Researcher: The target is the co-chaperone protein HscB from Enterobacteriaceae: MDYFTLFGLPAQYPIDLQALTIRFQDLQRQYHPDKFASGTQAEQLAAVSHSATINQAWQTLRHPLARAEYLLSLHGFDLASEQHTGTRHGVSDGTAGTARRAG

The starting antibody Fv, numbered sequentially along each chain, is: VH: EVQLLESGGGLVQPGGSLRLSCAASGFIFSVLAMSWVRQAPGKGLEWVSAISSSGGSTYYADSVKGRFTISRDNSKNTLYLQMNSLRAEDTAVYYCAKDYFDGQPLDFWGQGTLVTVSS VL: DIVMTQSPDSLAVSLGERATINCKSSQSLSDSDDEINDLAWYQQKPGQPPKLLIYWDLPPDSGVPDRFSGSGSGTDFTLTISSLQAEDVAVYYCQQFYTYPYTFGQGTKVEIK

Co-folded model of the target and the binder:
């Protein structure tokens, strides 16, 4: 399931950003790991994994460059996987490491 | 249900130290970043510090950098703030707060613990 | 650091009337091509911790009445209470979560006129 289908949006570069945000919030409310805090370890891991996928899809489609790269990848093109010089991925082990720098 | 309970506040003289604790329950503590936010009596909110879900990254406001140390023990579902070299301007209610999810704001706050720095 | 400036410092509004609180950031809270702003609004009642009301100009999950809405453009943001109720008497804070350190506005006290 591609990210556009996940949010119920057409797979195209122009995007309704308000609709995207509303869809993201709806999915996050439905699958948020806090709703599974009393579940089995397997249920908790699945909830965290699903929420991480929803968040990755959100971050990809909300940013114009990432959205364009993603669209091209759906058509078999890979412009370049930017290897972040360890900054973003080195601090992205949780939400404190995901506070954005400009860009 | 989500619960955050701060403890360890109290009266301390300038130059003293305190360690705050925040006991977390009702959510998966190990996958969320945590913050400390303080509020001086009659004043506004000031973000103090944050720590990544693993504890691998820590961040501080300039006003506390070098004096305060944030840490967490994911096996005990507990967040800590070690406060050294305390000053009168550190007097505040200290709140423990969690992110809603990755890259999102503070959706749940504890009741706070009062730290008073006075001779 | 991103400075967040709220206006007014205090606001008195009659029951059922509209209350408008403004917040200005010292720099953009989004990428140049991204129109979603990393801004949140909190409500704090006396003796209570802050409560998250709005982020990204959208309400969070349950527990926030429909009379609360957020909007913003560039560096100028607004929290609107469309029909003020008695339980809305509180101090309201804007907060940027674009970059560390996170910063809050100084707060706006809303009272019944």
């Amino acid at each position: 399931m591609d990210y556009f289908t996940l949010f119920g949006l057409p797979a195209q570069y122009p995007i309704d950003l308000q609709a995207l945000t509303i869809r993201f919030q709806d999915l996050q409310r439905q699958y948020h790991p806090d709703k599974f805090a009393s579940g089995t370890q397997a249920e908790q891991l699945a909830a965290v994994s699903h929420s991480a996928t929803i968040n990755q899809a959100w971050q990809t489609l909300r940013h114009p460059l990432a959205r364009a790269e993603y669209l091209l990848s759906l058509h078999g093109f890979d412009l370049a996987s930017e290897q972040h010089t360890g900054t973003r991925h080195g601090v992205s082990d949780g939400t404190a490491g995901t506070a954005r720098r400009a860009g | 249900e989500v619960q955050l309970l701060e403890s360890g506040g109290g009266l301390v003289q300038p130059g003293g130290s305190l360690r705050l604790s925040c006991a977390a329950s009702g959510f998966i503590f190990s996958v969320l970043a945590m913050s400390w936010v303080r509020q001086a009596p009659g004043k506004g909110l000031e973000w103090v510090s944050a720590i990544s879900s693993s504890g691998g990254s820590t961040y501080y406001a300039d006003s506390v950098k070098g004096r305060f140390t944030i840490s967490r023990d994911n096996s005990k579902n507990t967040l800590y703030l070690q406060m050294n070299s305390l000053r009168a301007e550190d007097t505040a209610v200290y709140y423990c707060a969690k992110d809603y999810f990755d890259g999102q704001p503070l959706d749940f706050w504890g009741q706070g613990t009062l730290v008073t720095v006075s001779s | 650091d991103i400075v967040m400036t709220q206006s007014p410092d205090s606001l008195a509004v009659s029951l059922g009337e509209r209350a408008t609180i403004n917040c200005k950031s010292s720099q953009s809270l989004s990428d140049s091509d991204d129109e979603i702003n990393d801004l949140a609004w909190y409500q704090q009642k006396p003796g209570q911790p802050p409560k998250l009301l709005i982020y990204w100009d959208l309400p969070p999950d349950s527990g926030v009445p429909d009379r609360f809405s957020g909007s913003g453009s560039g560096t100028d943001f607004t929290l609107t209470i469309s029909s003020l109720q008695a339980e809305d008497v509180a101090v309201y804070y804007c907060q940027q979560f674009y970059t560390y350190p996170y910063t809050f506005g100084q707060g706006t006290k809303v009272e019944i006129k």

Modeller: Every structure and outcome here is a computed prediction, not a lab measurement.

Researcher: Does A to L at VH position 33 push predicted affinity up or down?

Modeller: Neither, it seems, so the starting design remains the current lead. This CDR-H1 alanine only grazes target A96, and the larger leucine finds no lasting contact.

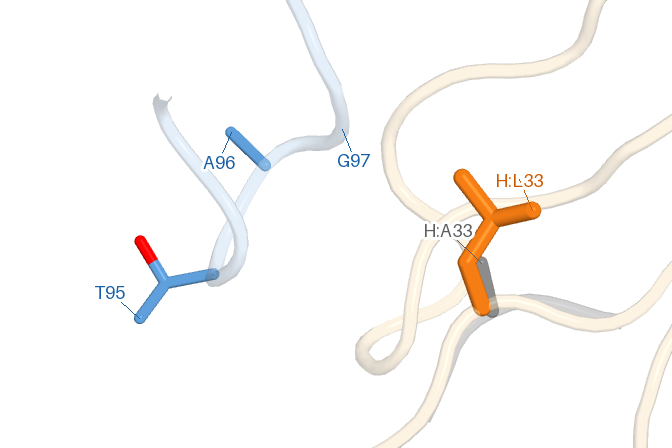
A to L at VH position 33, with the old side chain gray, the new one orange and target T95, A96 and G97 blue. These views use one predicted model apiece and draw its polar contacts as dashes; the text counts only contacts that most of the models share.

Researcher: Is D to E at VH's partner chain, VL, position 34 expected to enhance or reduce affinity?

Modeller: It is expected to do neither, and aspartate stays. Its salt bridge from CDR-L1 to target R62 gives way to a glancing contact with target L17, which suggests that bridge is dispensable.

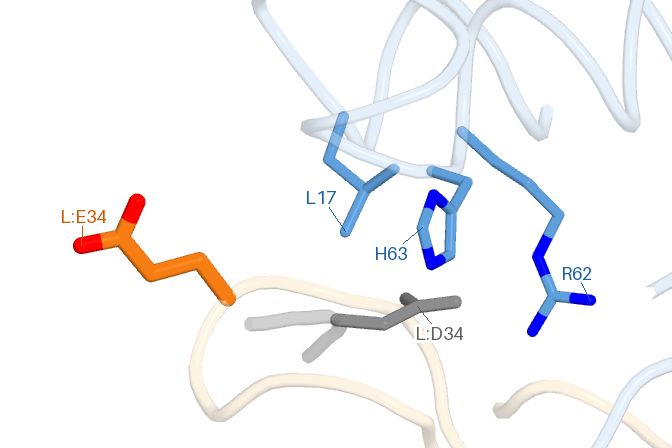
D to E at VL position 34, with target L17, R62 and H63.

Researcher: Should the candidate with S to A at VH position 54 bind worse than the current lead?

Modeller: No, it is predicted to bind about the same, and serine stays. Removing this CDR-H2 hydroxyl removes a hydrogen bond to target D93, apparently at little cost.

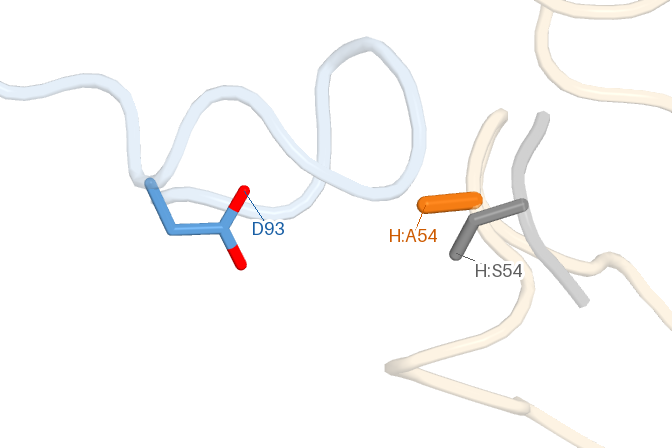
S to A at VH position 54, with target D93.

Researcher: What is the expected effect of D to L at VL position 33?

Modeller: Essentially none, so it is not kept. The CDR-L1 aspartate rests against target P64, whereas leucine has no consistent partner. Neighbouring VL D34 gains a hydrogen bond to target H63 while VH S52 loses its bond to target D93, perhaps an even trade.

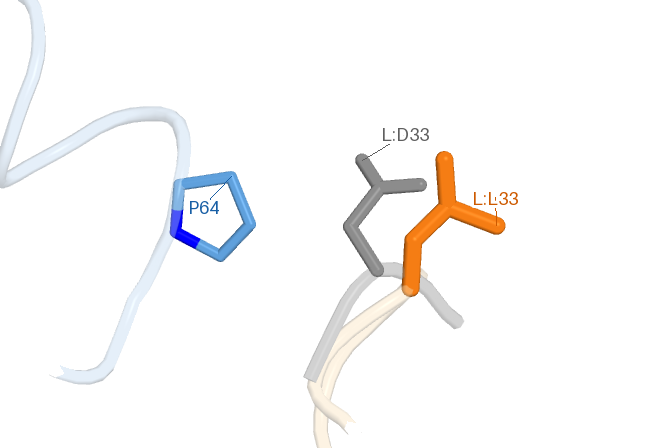
D to L at VL position 33, with target P64.

Researcher: Does D to F at VL position 61 move affinity up or down?

Modeller: Far up in the prediction, and this candidate becomes the current lead. The CDR-L2 aspartate forms a salt bridge with target R29, while phenylalanine merely brushes target Q25, which does not explain the gain. The benefit may come from adjustments elsewhere: VL Y55 now hydrogen-bonds to target Q28, and VL D34 and E35 settle against target H63 and L17, respectively.

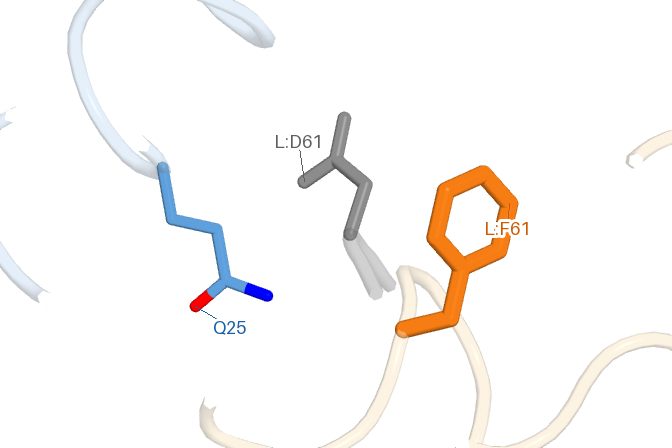
D to F at VL position 61, with target Q25 and the old binder laid onto the new pose.

Researcher: Is Y to F at VL position 100 likely to enhance or reduce affinity?

Modeller: It is expected to enhance it, and the change joins the current lead. The CDR-L3 tyrosine lies against target A96 and R100. Phenylalanine instead meets target A102 and makes a backbone-to-backbone hydrogen bond with target G103. Losing the hydroxyl may let it sit better along the target's terminal loop.

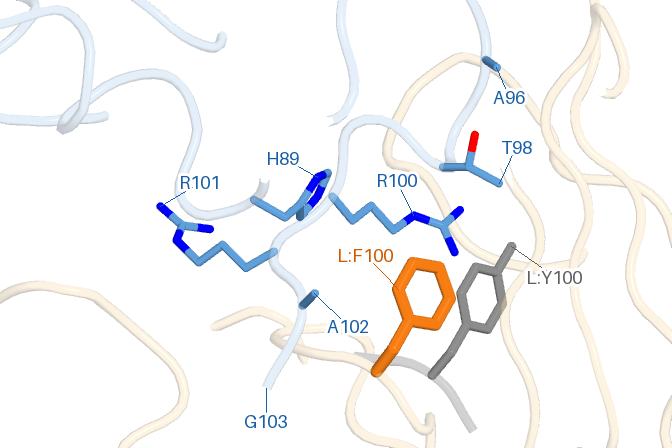
Y to F at VL position 100, with target A96, R100, A102 and G103.

Researcher: Should F back to D at VL position 61 bind worse than the current lead?

Modeller: Yes, it is predicted to be worse, so phenylalanine stays. Aspartate replaces light contacts with target Q25 and R29 with the salt bridge to R29, but the pose shifts and VL P59 no longer rests on target Q25. This position seems to matter more for how the loop sits than for charge pairing.

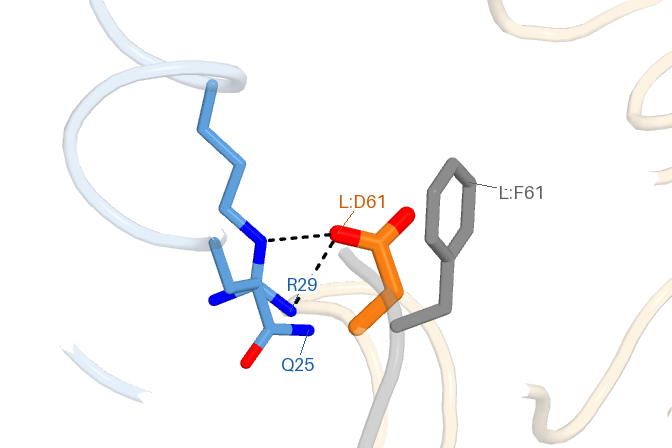
F to D at VL position 61, with target Q25 and R29.

Researcher: What should Y to A at VL position 98 do to binding?

Modeller: It is expected to diminish binding greatly and is dropped. This CDR-L3 tyrosine only skims target R88 and R101, and alanine still skims R101, so direct contacts explain little. The ring may support the surrounding loops, since VL W56 loses its packing with target R62 and VL P60 its backbone hydrogen bond to target R29.

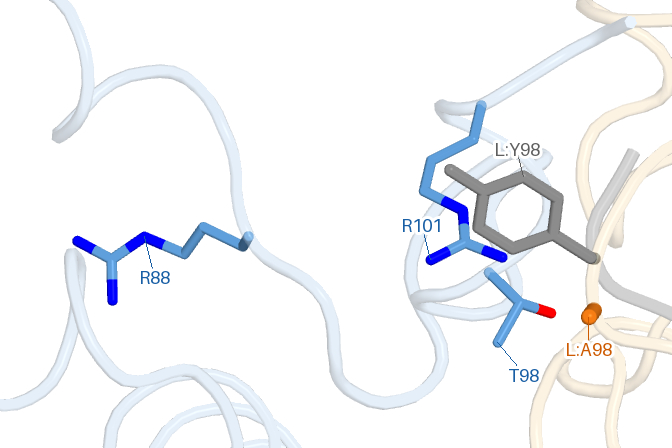
Y to A at VL position 98, with target R88, T98 and R101.

Researcher: Does Q to D at VH position 104 send affinity up or down?

Modeller: Far down, as modelled, so glutamine stays. From CDR-H3 it hydrogen-bonds to target Q28 and N55 and, through its backbone, to target R100. Aspartate keeps only a faint touch on R100, probably because it is shorter and its side chain cannot donate hydrogen bonds.

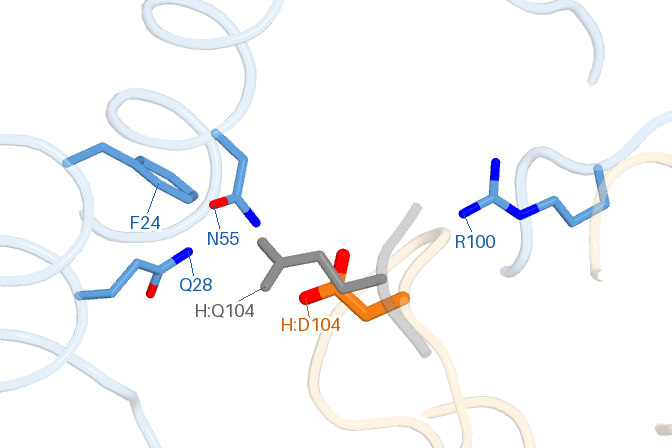
Q to D at VH position 104, with target F24, Q28, N55 and R100.

Researcher: Is Y to F at VH position 100 expected to be affinity-enhancing or affinity-reducing?

Modeller: It is expected to be reducing, and tyrosine stays. Either residue in this CDR-H3 position lies against target Q28 and H32 with a backbone hydrogen bond to H32, so local contacts do not explain it. The cost may be indirect: VL D38 loses its salt bridge to target R62, and VL W56 its packing with target F24 and R62.

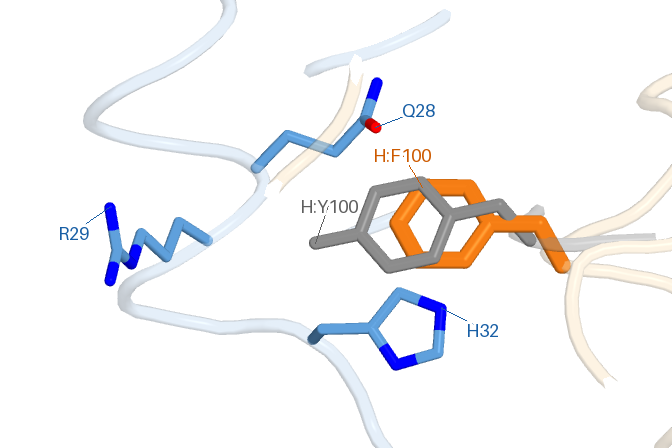
Y to F at VH position 100, with target Q28, R29 and H32.

Researcher: Should the candidate with K to V at VH position 98 bind worse than the current lead?

Modeller: Yes, it is predicted to be far worse and is set aside. The CDR-H3 lysine forms a salt bridge with target D34, which short, uncharged valine cannot do. The candidate cannot be placed reliably on the target, so its contacts are unknown.

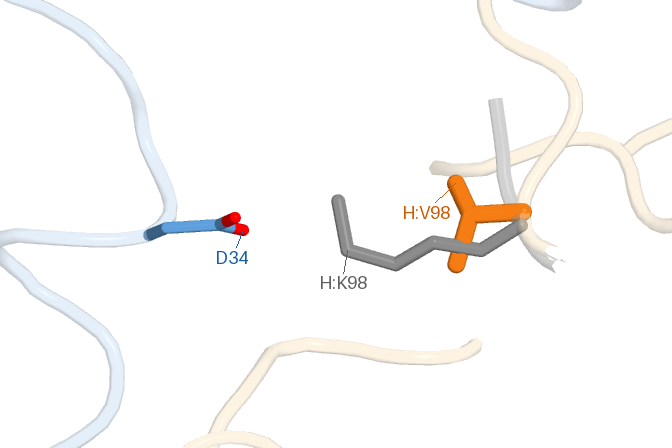
K to V at VH position 98, with target D34 and the variant laid onto the earlier design's pose.

Researcher: What effect is expected from Q to W at VH position 104?

Modeller: A large loss of predicted binding, so glutamine stays again. No dependable arrangement of the complex emerges. The bulky ring plausibly does not fit where the slim amide links target Q28 and N55.

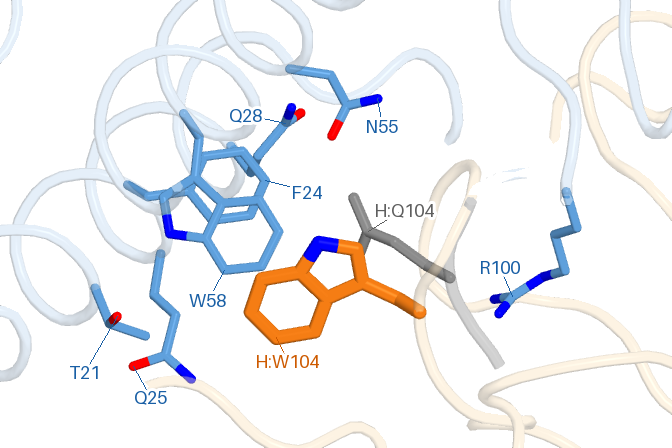
Q to W at VH position 104, with target F24, Q28, N55, W58 and R100.

Researcher: Does S to E at VH position 53 push affinity up or down?

Modeller: Down, by the prediction, and it is not kept. In the current lead this CDR-H2 serine has no persistent contact. Glutamate gains a hydrogen bond to target T95 and packing with target A96, but brings its negative charge near target D93. Repulsion probably outweighs the gains.

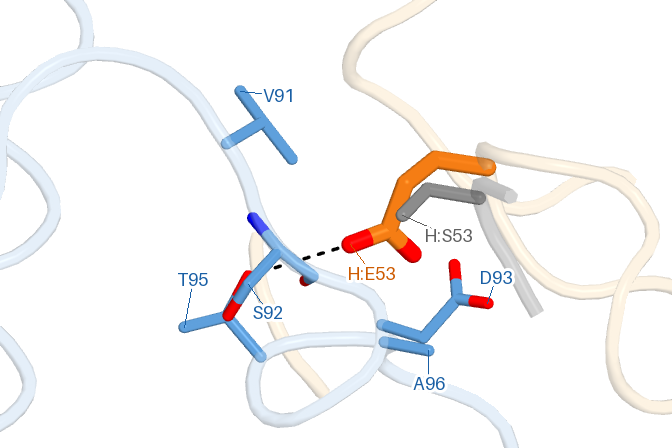
S to E at VH position 53, with target D93, T95 and A96.

Researcher: Would K to H at VH position 98 enhance or reduce affinity?

Modeller: It is expected to reduce it sharply, so lysine stays. Histidine, shorter and mostly neutral, loses the salt bridge to target D34. VH Y100 and Q104 also lose hydrogen bonds to target H32 and Q28, respectively. Together with the valine result, this suggests that lysine's charge and reach anchor CDR-H3.

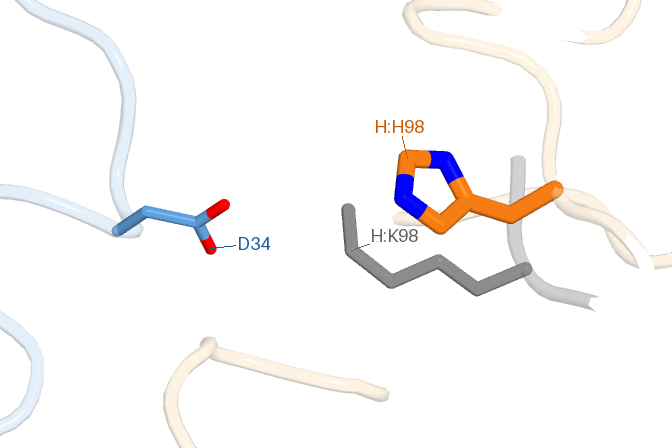
K to H at VH position 98, with target D34.

Researcher: Should the candidate with A to F at VH position 33 bind worse than the current lead?

Modeller: No, it is predicted to bind better and becomes the current lead. Alanine has no stable contact here, while phenylalanine lies against target R100. A flat aromatic ring may suit arginine in a way leucine does not, though leucine was tried in an earlier design. VH D102 also gains a hydrogen bond to target T98, and VL Y98 a backbone bond to target R101.

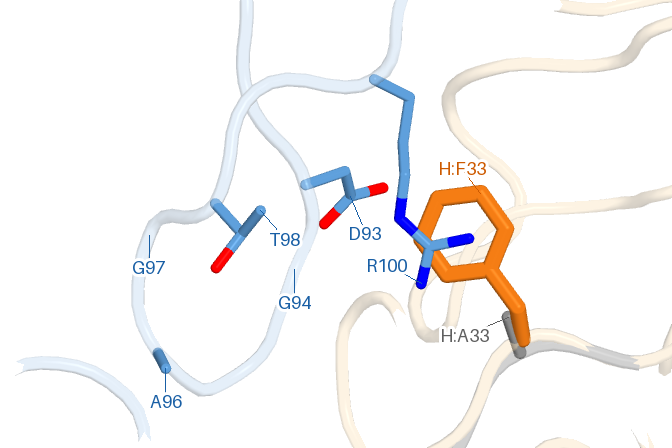
A to F at VH position 33, with target A96, T98 and R100.

Researcher: Which design is best overall?

Modeller: The one with phenylalanine at VH position 33 and VL positions 61 and 100. It has a confidently modelled interface and is predicted to bind far better than the start: VH: EVQLLESGGGLVQPGGSLRLSCAASGFIFSVLFMSWVRQAPGKGLEWVSAISSSGGSTYYADSVKGRFTISRDNSKNTLYLQMNSLRAEDTAVYYCAKDYFDGQPLDFWGQGTLVTVSS VL: DIVMTQSPDSLAVSLGERATINCKSSQSLSDSDDEINDLAWYQQKPGQPPKLLIYWDLPPFSGVPDRFSGSGSGTDFTLTISSLQAEDVAVYYCQQFYTFPYTFGQGTKVEIK

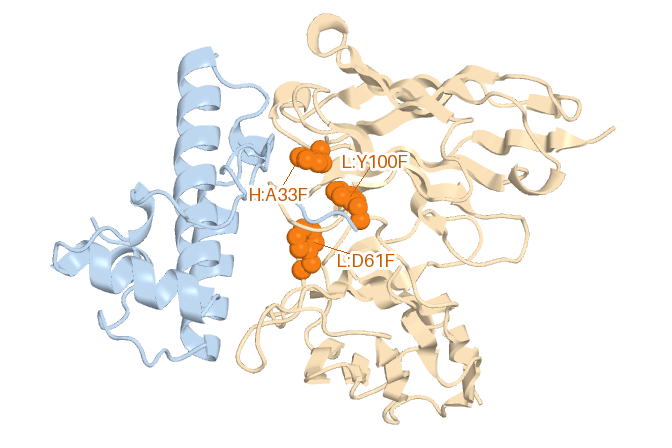
The whole final complex, with the target pale blue, the binder pale orange and side chains that differ from the start as orange spheres.

Researcher: What does this target want from a binder?

Modeller: The predictions favor a long, positive side chain at VH K98 facing target D34, and an amide at VH Q104 linking target Q28 and N55. They favor phenylalanine at VH 33 and VL 100, against the target loop from R100 to G103. Phenylalanine at VL 61 and tyrosine at VL 98 and VH 100 are also preferred, possibly for indirect reasons.

In the final model, VH F101 and VL I36, W56 and L58 cover the target's helices, while acidic VH D99 and D102 and VL D31 and D38 pair with its arginines, though no candidate tests these positions.

The predictions argue against removing the charge at VH 98, putting aspartate or tryptophan at VH 104, trimming VL 98 to alanine, or placing an acid at VH 53 near target D93. They also favor judging each salt bridge separately: the one from VH K98 appears essential, while VL 61 does better with a ring in its place.